Side-chain changes at a nanobody interface with a bacterial DNA ligase

A surface that mixes aromatic and aliphatic side chains with charges and exposed backbone poses a double problem: a binder has to cover the nonpolar groups while finding partners for the polar groups it shields from water. The site considered here, on DNA ligase from Dependentiae bacterium, spread such a mixture across a short helix and neighboring strands and loops. All structures and binding effects were predicted from computer models, and none was measured.

Target sequence (possibly one domain of the ligase): MNQKKSVIEPIFVVHKHNARTLHYDLRLEEAGVLKSWAIPKGPSTDPQDKRLAIQTPDHPFSYATFEGILKEGYGAGSVLLWDTGTFENLHSPQSLTSCIEKGRIAVLFHGQKMQGEYILIRTKLHHQNSWLFFKVNDEKAKIFYSITSAEPYSVISGKTTEELEKV

Starting nanobody sequence: QVQLQESGGGLVQAGGSLRLSCAASGNLSSFRVMGWYRQAPGKEREFVAGIGGGSTTYADSVKGRFTISRDNAKNTVYLQMNSLKPEDTAVYYCAALGRSPAVFYWGQGTQVTVSS

Structure prediction before any mutation:
């Protein structure tokens, strides 16, 4: 007889942030915080798309439910909760913290939009915060498709960025 | 499956306090992040506060006056609202991020009315 483990699976969120420039923020739960990358062009389901991802400061885990308007400061603009779900670290038992330090992360997303295996890998062509983010060619890969255009809505409100910005 | 039920709303004079509760019908430990949103008449629903992973996040308009907390043993999240203002008048909604697939669950809302 096998007992079920009660381990709570880690979550991810993707915020669509319409600030000075539109970008997407990928956030992965690790050690009580959200490890974060800004992705100017957003995620892609096409394995040939190697997206620039800039690692940004950690966010508090409670920020995972945030959607709204940031009125002042750097990053002012609208923040839409574009996707969320759980993920699996494919390098387990190596911790996600260790993967980040080594500059290679492989995750399996179970999102409402993002699904399947993705890679984040640090690049030496820029400063140490620059990464490449891309889809692995698995059954969830889809070429000739823009998930950010096809799935523009918030997963919590159903709003587009434009709708969120209307008061 | 999972239902969220808010309680504790009501009419209160400006400067007063209320404590909102959000009871979950499922296992609260399966919700990694929970929070409160509110919707004032004629306005869009806005974020108030979130809690998860030992951290809390507050909207600027409520910092210092509102405190979010949770009691996993009672499957309940609370919003302590102090120094209430007429501008806090709204329907308050509890929100929770569920398990795989991770979807948001919403309560039915509880009315808070702050009179001058």
């Amino acid at each position: 007889m096998n007992q079920k483990k009660s381990v709570i699976e880690p979550i991810f969120v993707v915020h669509k942030h319409n600030a000075r420039t539109l970008h997407y923020d990928l956030r992965l739960e690790e050690a009580g915080v959200l490890k974060s990358w800004a992705i100017p062009k957003g995620p892609s389901t096409d394995p040939q798309d190697k997206r620039l991802a800039i690692q940004t400061p950690d966010h508090p885990f409670s920020y995972a439910t945030f959607e709204g308007i940031l009125k002042e400061g750097y990053g002012a603009g609208s923040v839409l909760l574009w996707d969320t779900g759980t993920f699996e670290n494919l390098h387990s038992p190596q911790s996600l913290t260790s993967c980040i330090e080594k500059g290679r992360i492989a995750v399996l997303f179970h999102g409402q939009k993002m699904q399947g295996e993705y890679i984040l890998i640090r690049t030496k062509l820029h400063h140490q915060n620059s990464w490449l983010f891309f889809k692995v060619n698995d059954e969830k890969a889809k070429i000739f498709y823009s998930i950010t255009s096809a799935e523009p809505y918030s997963v919590i409100s159903g709003k587009t960025t434009e709708e969120l910005e209307k008061v | 499956q999972v239902q969220l039920q808010e309680s504790g709303g009501g009419l209160v004079q400006a400067g007063g306090s209320l404590r909102l509760s959000c009871a979950a019908s499922g296992n609260l430990s399966s919700f990694r992040v929970m929070g409160w949103y509110r919707q004032a008449p004629g306005k869009e629903r806005e974020f108030v506060a979130g809690i998860g992973g030992g951290s809390t996040t507050y909207a600027d308009s409520v910092k210092g006056r509102f405190t979010i907390s949770r009691d996993n043993a009672k499957n309940t999240v609370y919003l302590q609202m102090n120094s209430l203002k007429p501008e806090d008048t709204a329907v308050y909604y509890c929100a929770a991020l569920g398990r795989s697939p991770a979807v948001f669950y919403w309560g039915q809302g509880t009315q808070v009315t702050v009179s001058s």

Residues were numbered sequentially along each chain, without an antibody numbering scheme. In the starting model, the binder's CDR1 and CDR2 loops met the target helix F61–T65, CDR3 lay against the target's strands, and framework residues reached the loops around target F66 and I156. Each variant was made from the best design so far.

The predicted outcome of G52A, in CDR2, was a large improvement in target engagement. Glycine had only grazed target F61 and S62, whereas alanine packed against both, suggesting that its methyl group filled a small gap beside the helix. Binder Y37 and F47 also gained packing on target I156 and T65, respectively, although binder F104 lost its contact with T65. G52A was carried forward.

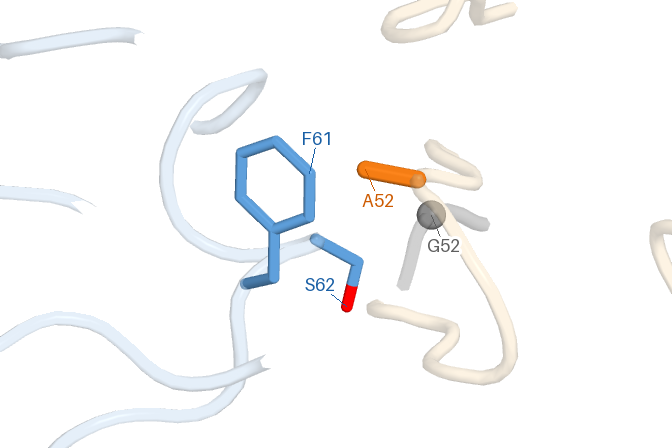
G52A beside target F61 and S62, with the old side chain gray, the new one orange and target residues blue. Only one of the repeated predictions is pictured each time, with dashes for its possible hydrogen bonds; only those that persist from model to model count as bonds in the text.

In the variant combining G50D in CDR2 with L97N in CDR3, predicted recognition was far poorer than in the best design so far. Binder G50 had sat close to target S62 and T65, and binder L97 had rested on target I11 and T84. The variant could not be placed reliably. Either crowding a carboxylate against the helix or making a hydrophobic contact polar could have been responsible.

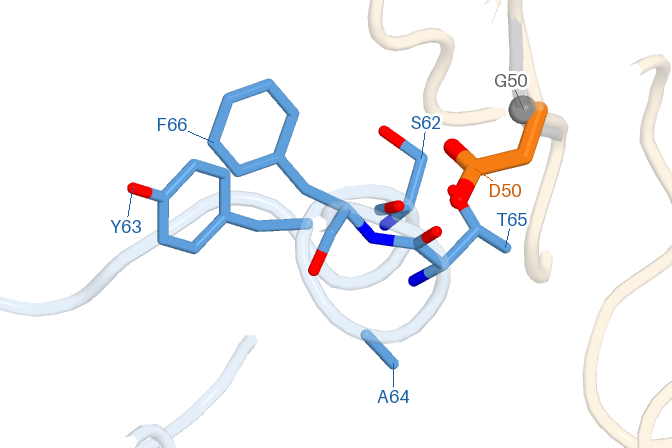
G50D, laid onto the earlier design's pose, beside target S62–F66.

Together, M34A in CDR1 and T57I in CDR2 appeared favorable to predicted binding. Binder T57 had hydrogen-bonded to target S62 and the backbone of Y63; isoleucine instead packed against target S62, Y63 and F66. Binder position 34 only brushed target T65 before and after. A nonpolar side chain may have suited the aromatic rings, but neither change was tested alone. Both were kept.

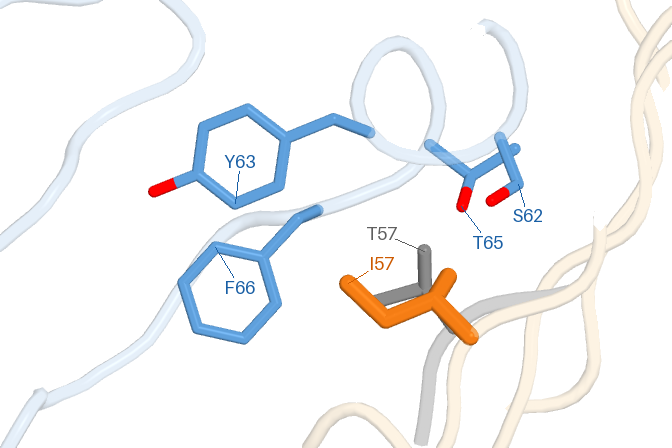
T57I among target S62, Y63, T65 and F66.

For R32M, in CDR1, the computed outcome was a large loss of engagement. Arginine had formed a salt bridge with target E29, hydrogen-bonded to the backbone of E9 and lain against I8 and F61. Methionine retained only a glancing contact with target F61. Binder R99 took over the contacts with I8 and E9, but apparently could not compensate for a nearly disengaged position 32.

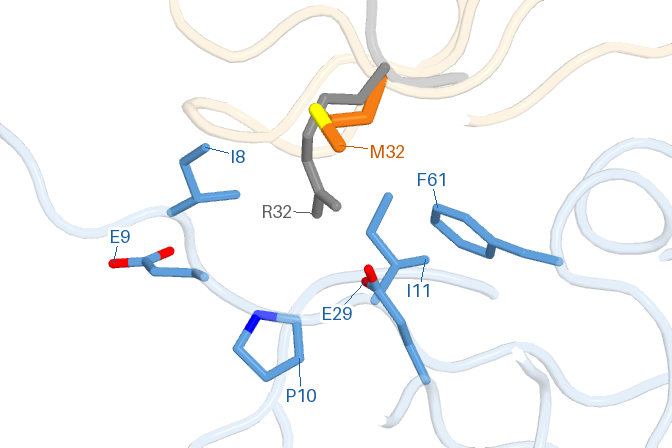
R32M near target I8–I11, E29 and F61.

With the CDR3 changes L97I and A102F, modelled recognition was far poorer. Binder position 97 moved from target I11 to T84. At position 102, alanine's backbone hydrogen bond to target T84 and packing on G85 gave way to phenylalanine's backbone bond to Q112 and packing on T86 and H110. The larger ring or the altered branching may have displaced the loop from a better fit.

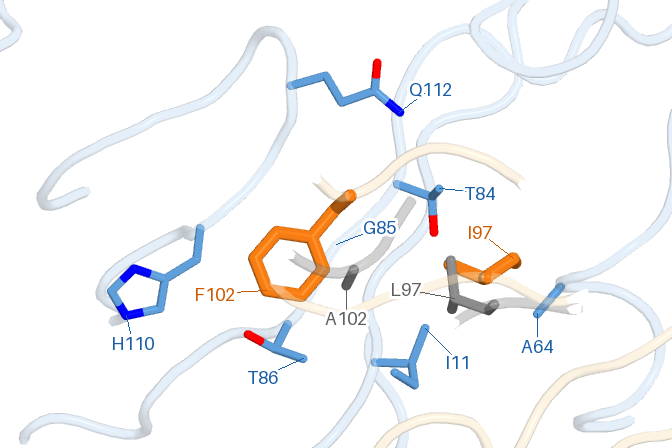
A102F and L97I near target I11, T84–T86, H110 and Q112.

N27Q, in CDR1, seemed inconsequential for predicted binding. Neither amide made a lasting contact with the target, so the extra methylene presumably had nothing to act on. The change was not retained.

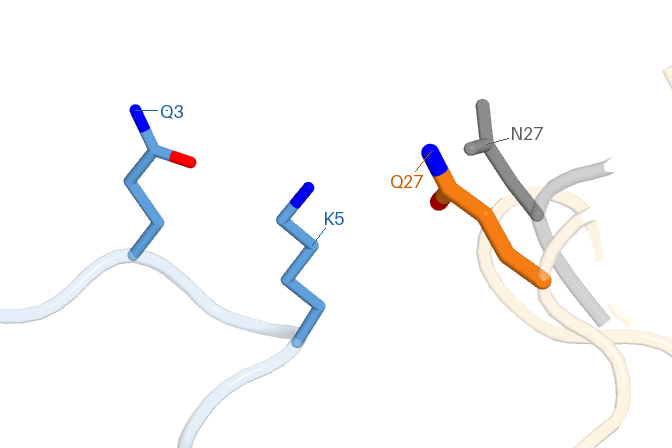
N27Q with target Q3 and K5.

The expected outcome of V33A in CDR1 with I51V in CDR2 was improved engagement. Binder V33 had packed on target F61, while alanine only skimmed T65; position 51 stayed at the margin of target S62 and T65. Elsewhere, binder R32 gained packing on target I11, and binder Y37 a hydrogen bond to the backbone of target E67. The smaller side chains may have let their neighbors settle more closely. Both changes were carried forward.

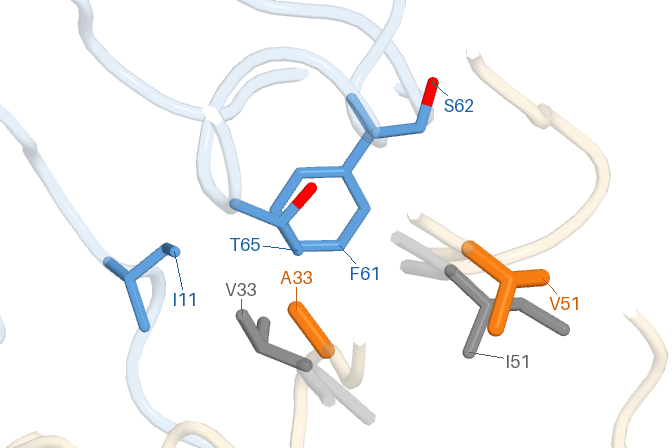
V33A and I51V near target I11, F61, S62 and T65.

In the S55G variant, predicted recognition fell far below that of the best design so far. This CDR2 serine had hydrogen-bonded to the backbone of target F61 and S62 and to the S62 side chain, whereas glycine scarcely reached S62. Backbone groups at the start of a helix often lack partners within it, which probably made the hydroxyl valuable.

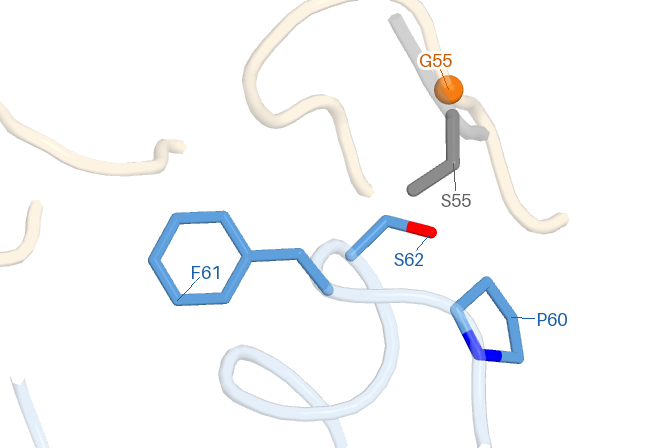
S55G beside target P60, F61 and S62.

Combining R32V with S55Y appeared strongly unfavorable to modelled binding. No dependable pose emerged, so the new contacts were unknown. Valine could not reproduce arginine's salt bridge to target E29, and tyrosine was probably too long to replace serine at target F61 and S62, but the two effects could not be separated.

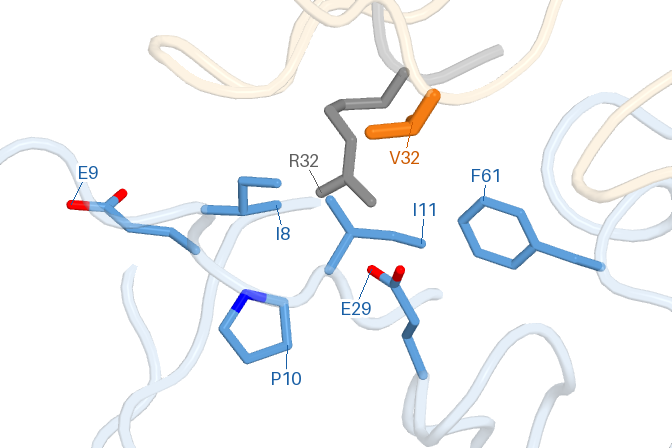
R32V near target I8–I11, E29 and F61.

The predicted result of S55R with A102G was a large loss of engagement. The variant's placement was uncertain. Arginine put a long, charged chain where serine had bonded to the target helix, while glycine removed the methyl group near target G85 and may have loosened CDR3.

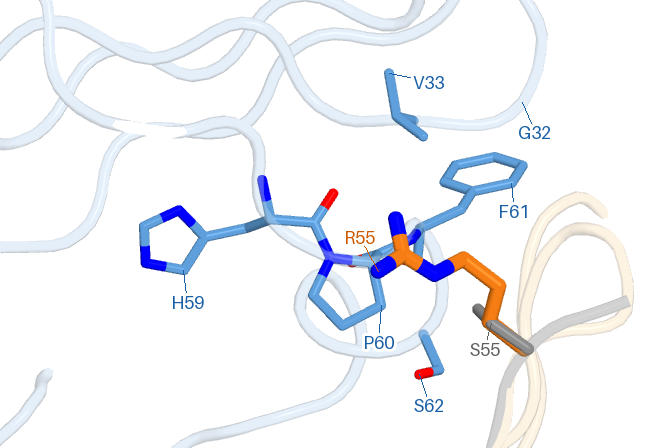
S55R, laid onto the earlier design's pose, near target G32, V33 and H59–S62.

In the variant carrying G50R and I57V, both in CDR2, computed recognition was far poorer. No trustworthy complex was obtained. Valine may have weakened the packing on target S62 and Y63. Arginine, like aspartate earlier, may have found too little room near target S62 and T65, although neither replacement of binder G50 was tested alone.

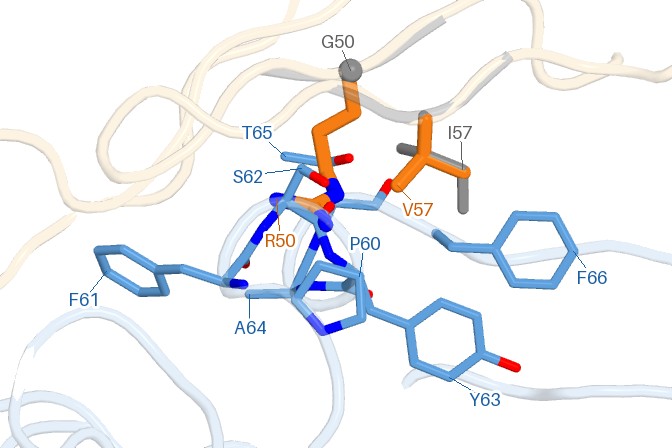
G50R and I57V, laid onto the earlier design's pose, along target P60–F66.

Restoring two starting residues through V51I and I57T seemed to matter little for predicted binding. Binder position 51 remained peripheral, and threonine exchanged packing on target Y63 for hydrogen bonds to S62. Either chemistry therefore seemed workable at position 57, hinting that the earlier gains owed something to the alanines at binder positions 33 and 34. The best design so far kept V51 and I57.

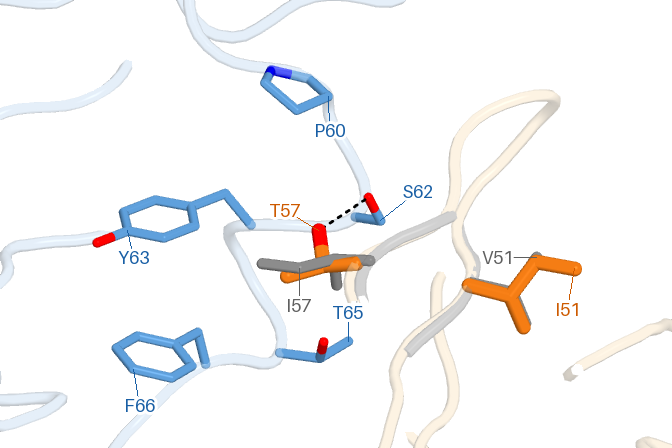
I57T and V51I near target P60, S62, Y63, T65 and F66.

For G53S in CDR2 with L97N, the modelled outcome was a large loss of engagement. Binder G53 had lightly touched target F61, and binder L97 had covered target I11; the variant had no reliable pose. Both variants containing L97N thus fared badly, consistent with a need for hydrocarbon against I11, though each carried a second change.

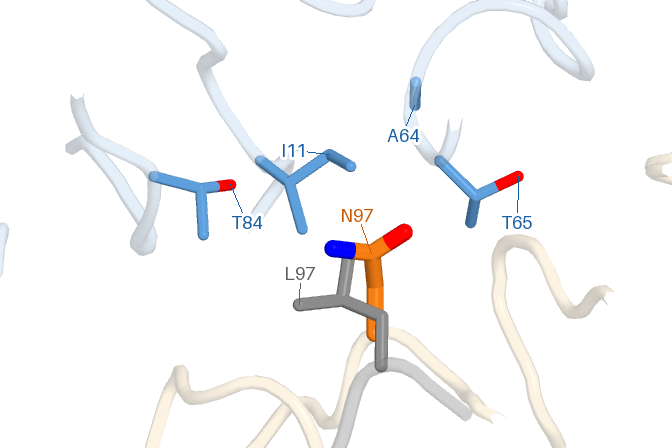
L97N near target I11, A64, T65 and T84.

With A34S and G53V, recognition was predicted to be poorer than in the best design so far. Serine, like alanine, only grazed target T65, and valine lost glycine's slight contact with target F61. Binder R32 left target I8, but other packing appeared, including binder A33 on target F61. The contacts did not clearly explain the loss.

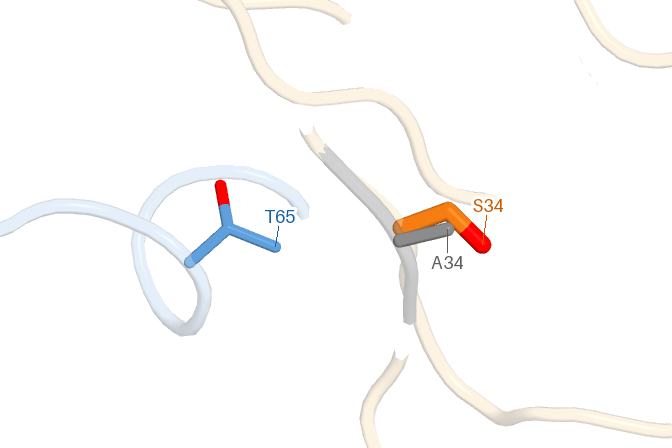
A34S beside target T65.

R32E together with S55Q appeared highly unfavorable to computed binding. The binder could not be positioned with confidence. Glutamate would be expected to repel target E29, arginine's former partner, and glutamine may have been too long to reproduce serine's hydrogen bonds to target F61 and S62.

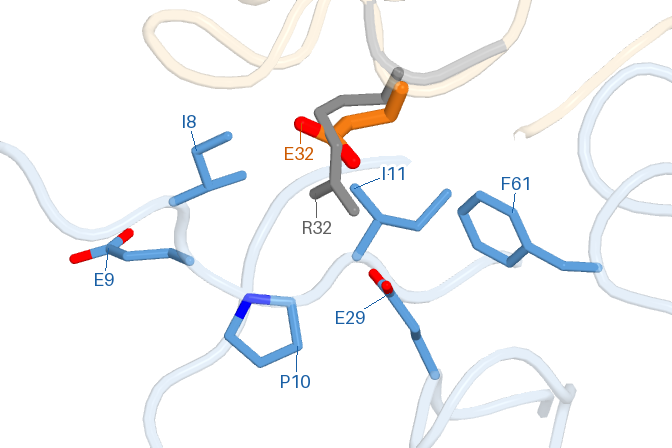
R32E near target I8–I11, E29 and F61.

The predicted outcome of S55T was essentially unchanged engagement. Threonine preserved the hydrogen bonds to target F61 and S62 and added packing on P60. Set against the other replacements at this position, this suggested that a hydroxyl close to the binder's backbone was the useful feature. Serine was retained.

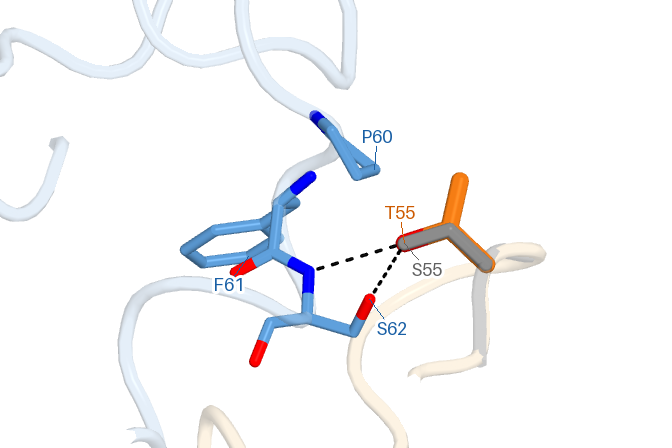
S55T beside target P60, F61 and S62.

In the variant pairing A52Y with A102L, modelled recognition was far poorer than in the best design so far. Binder A52 had fitted against target F61 and S62, and binder A102 had lain on target G85 with a backbone hydrogen bond to T84. The models gave no convincing placement for the variant. Either larger side chain may have overfilled a space suited to a methyl group.

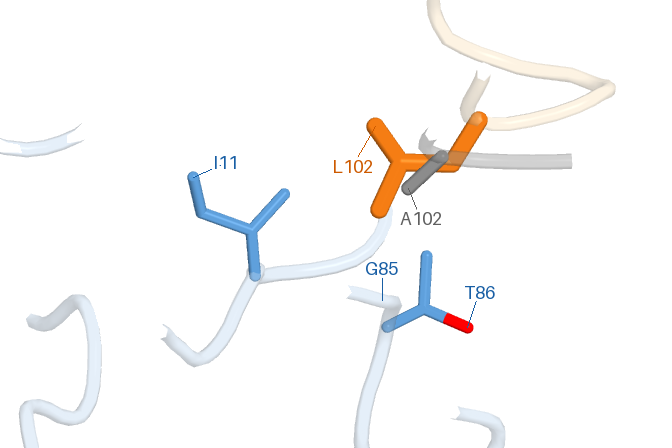
A102L near target I11, G85 and T86.

R32T seemed to leave predicted binding about the same. The salt bridge to target E29 disappeared, but threonine packed on target I11 and F61, while binder R99 bonded to the backbone of target E9 and packed on I11. The salt bridge thus seemed dispensable. Threonine's closer packing may explain its contrast with methionine, although R32M was tested before V33A and I51V were introduced. Arginine was retained.

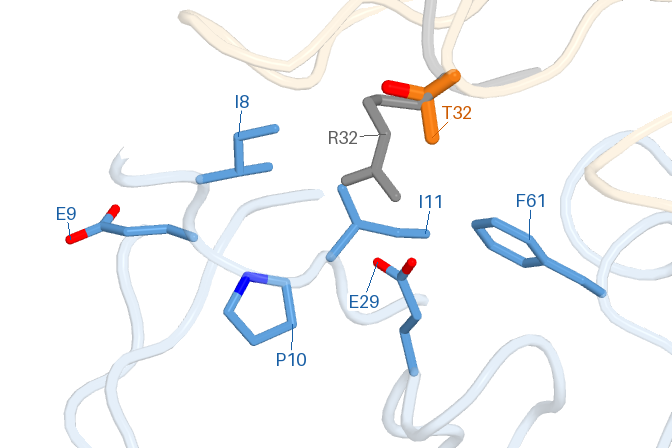
R32T near target I8–I11, E29 and F61.

The best design overall carried V33A, M34A, I51V, G52A and T57I. It was predicted to bind far better than the starting nanobody, and its interface was modelled with confidence.

Final nanobody sequence: QVQLQESGGGLVQAGGSLRLSCAASGNLSSFRAAGWYRQAPGKEREFVAGVAGGSTIYADSVKGRFTISRDNAKNTVYLQMNSLKPEDTAVYYCAALGRSPAVFYWGQGTQVTVSS

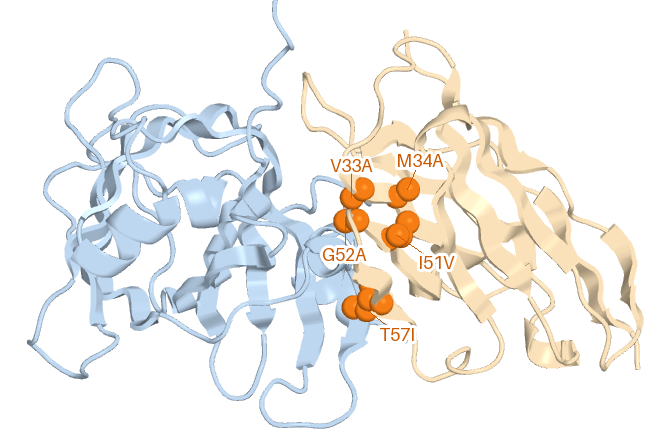
The whole final complex, with the target pale blue, the binder pale orange and the side chains that differ from the start shown as orange spheres.

Taken together, the predictions favored compact binder side chains against the target helix: alanine at position 52 to pack on target F61 and S62, and serine or threonine at 55 to hydrogen-bond to their backbone. Position 57 accepted isoleucine or threonine, and alanines at 33 and 34 accompanied gains. Position 32 did best when it stayed engaged, as arginine reaching target E29 or as threonine lying on target I11 and F61. In CDR3, the favored design placed leucine at 97 over target I11 and alanine at 102 against target T84 and G85. Binder Y37, E44, F47, R99, V103, F104 and W106 completed the interface but were never varied. The predictions argued directly against glycine at 55 and methionine at 32. Less certainly, because the changes came in pairs, they also disfavored bulky side chains at 52, 55 and 102, charged ones at 50, asparagine at 97, glutamate at 32 and replacement of binder G53.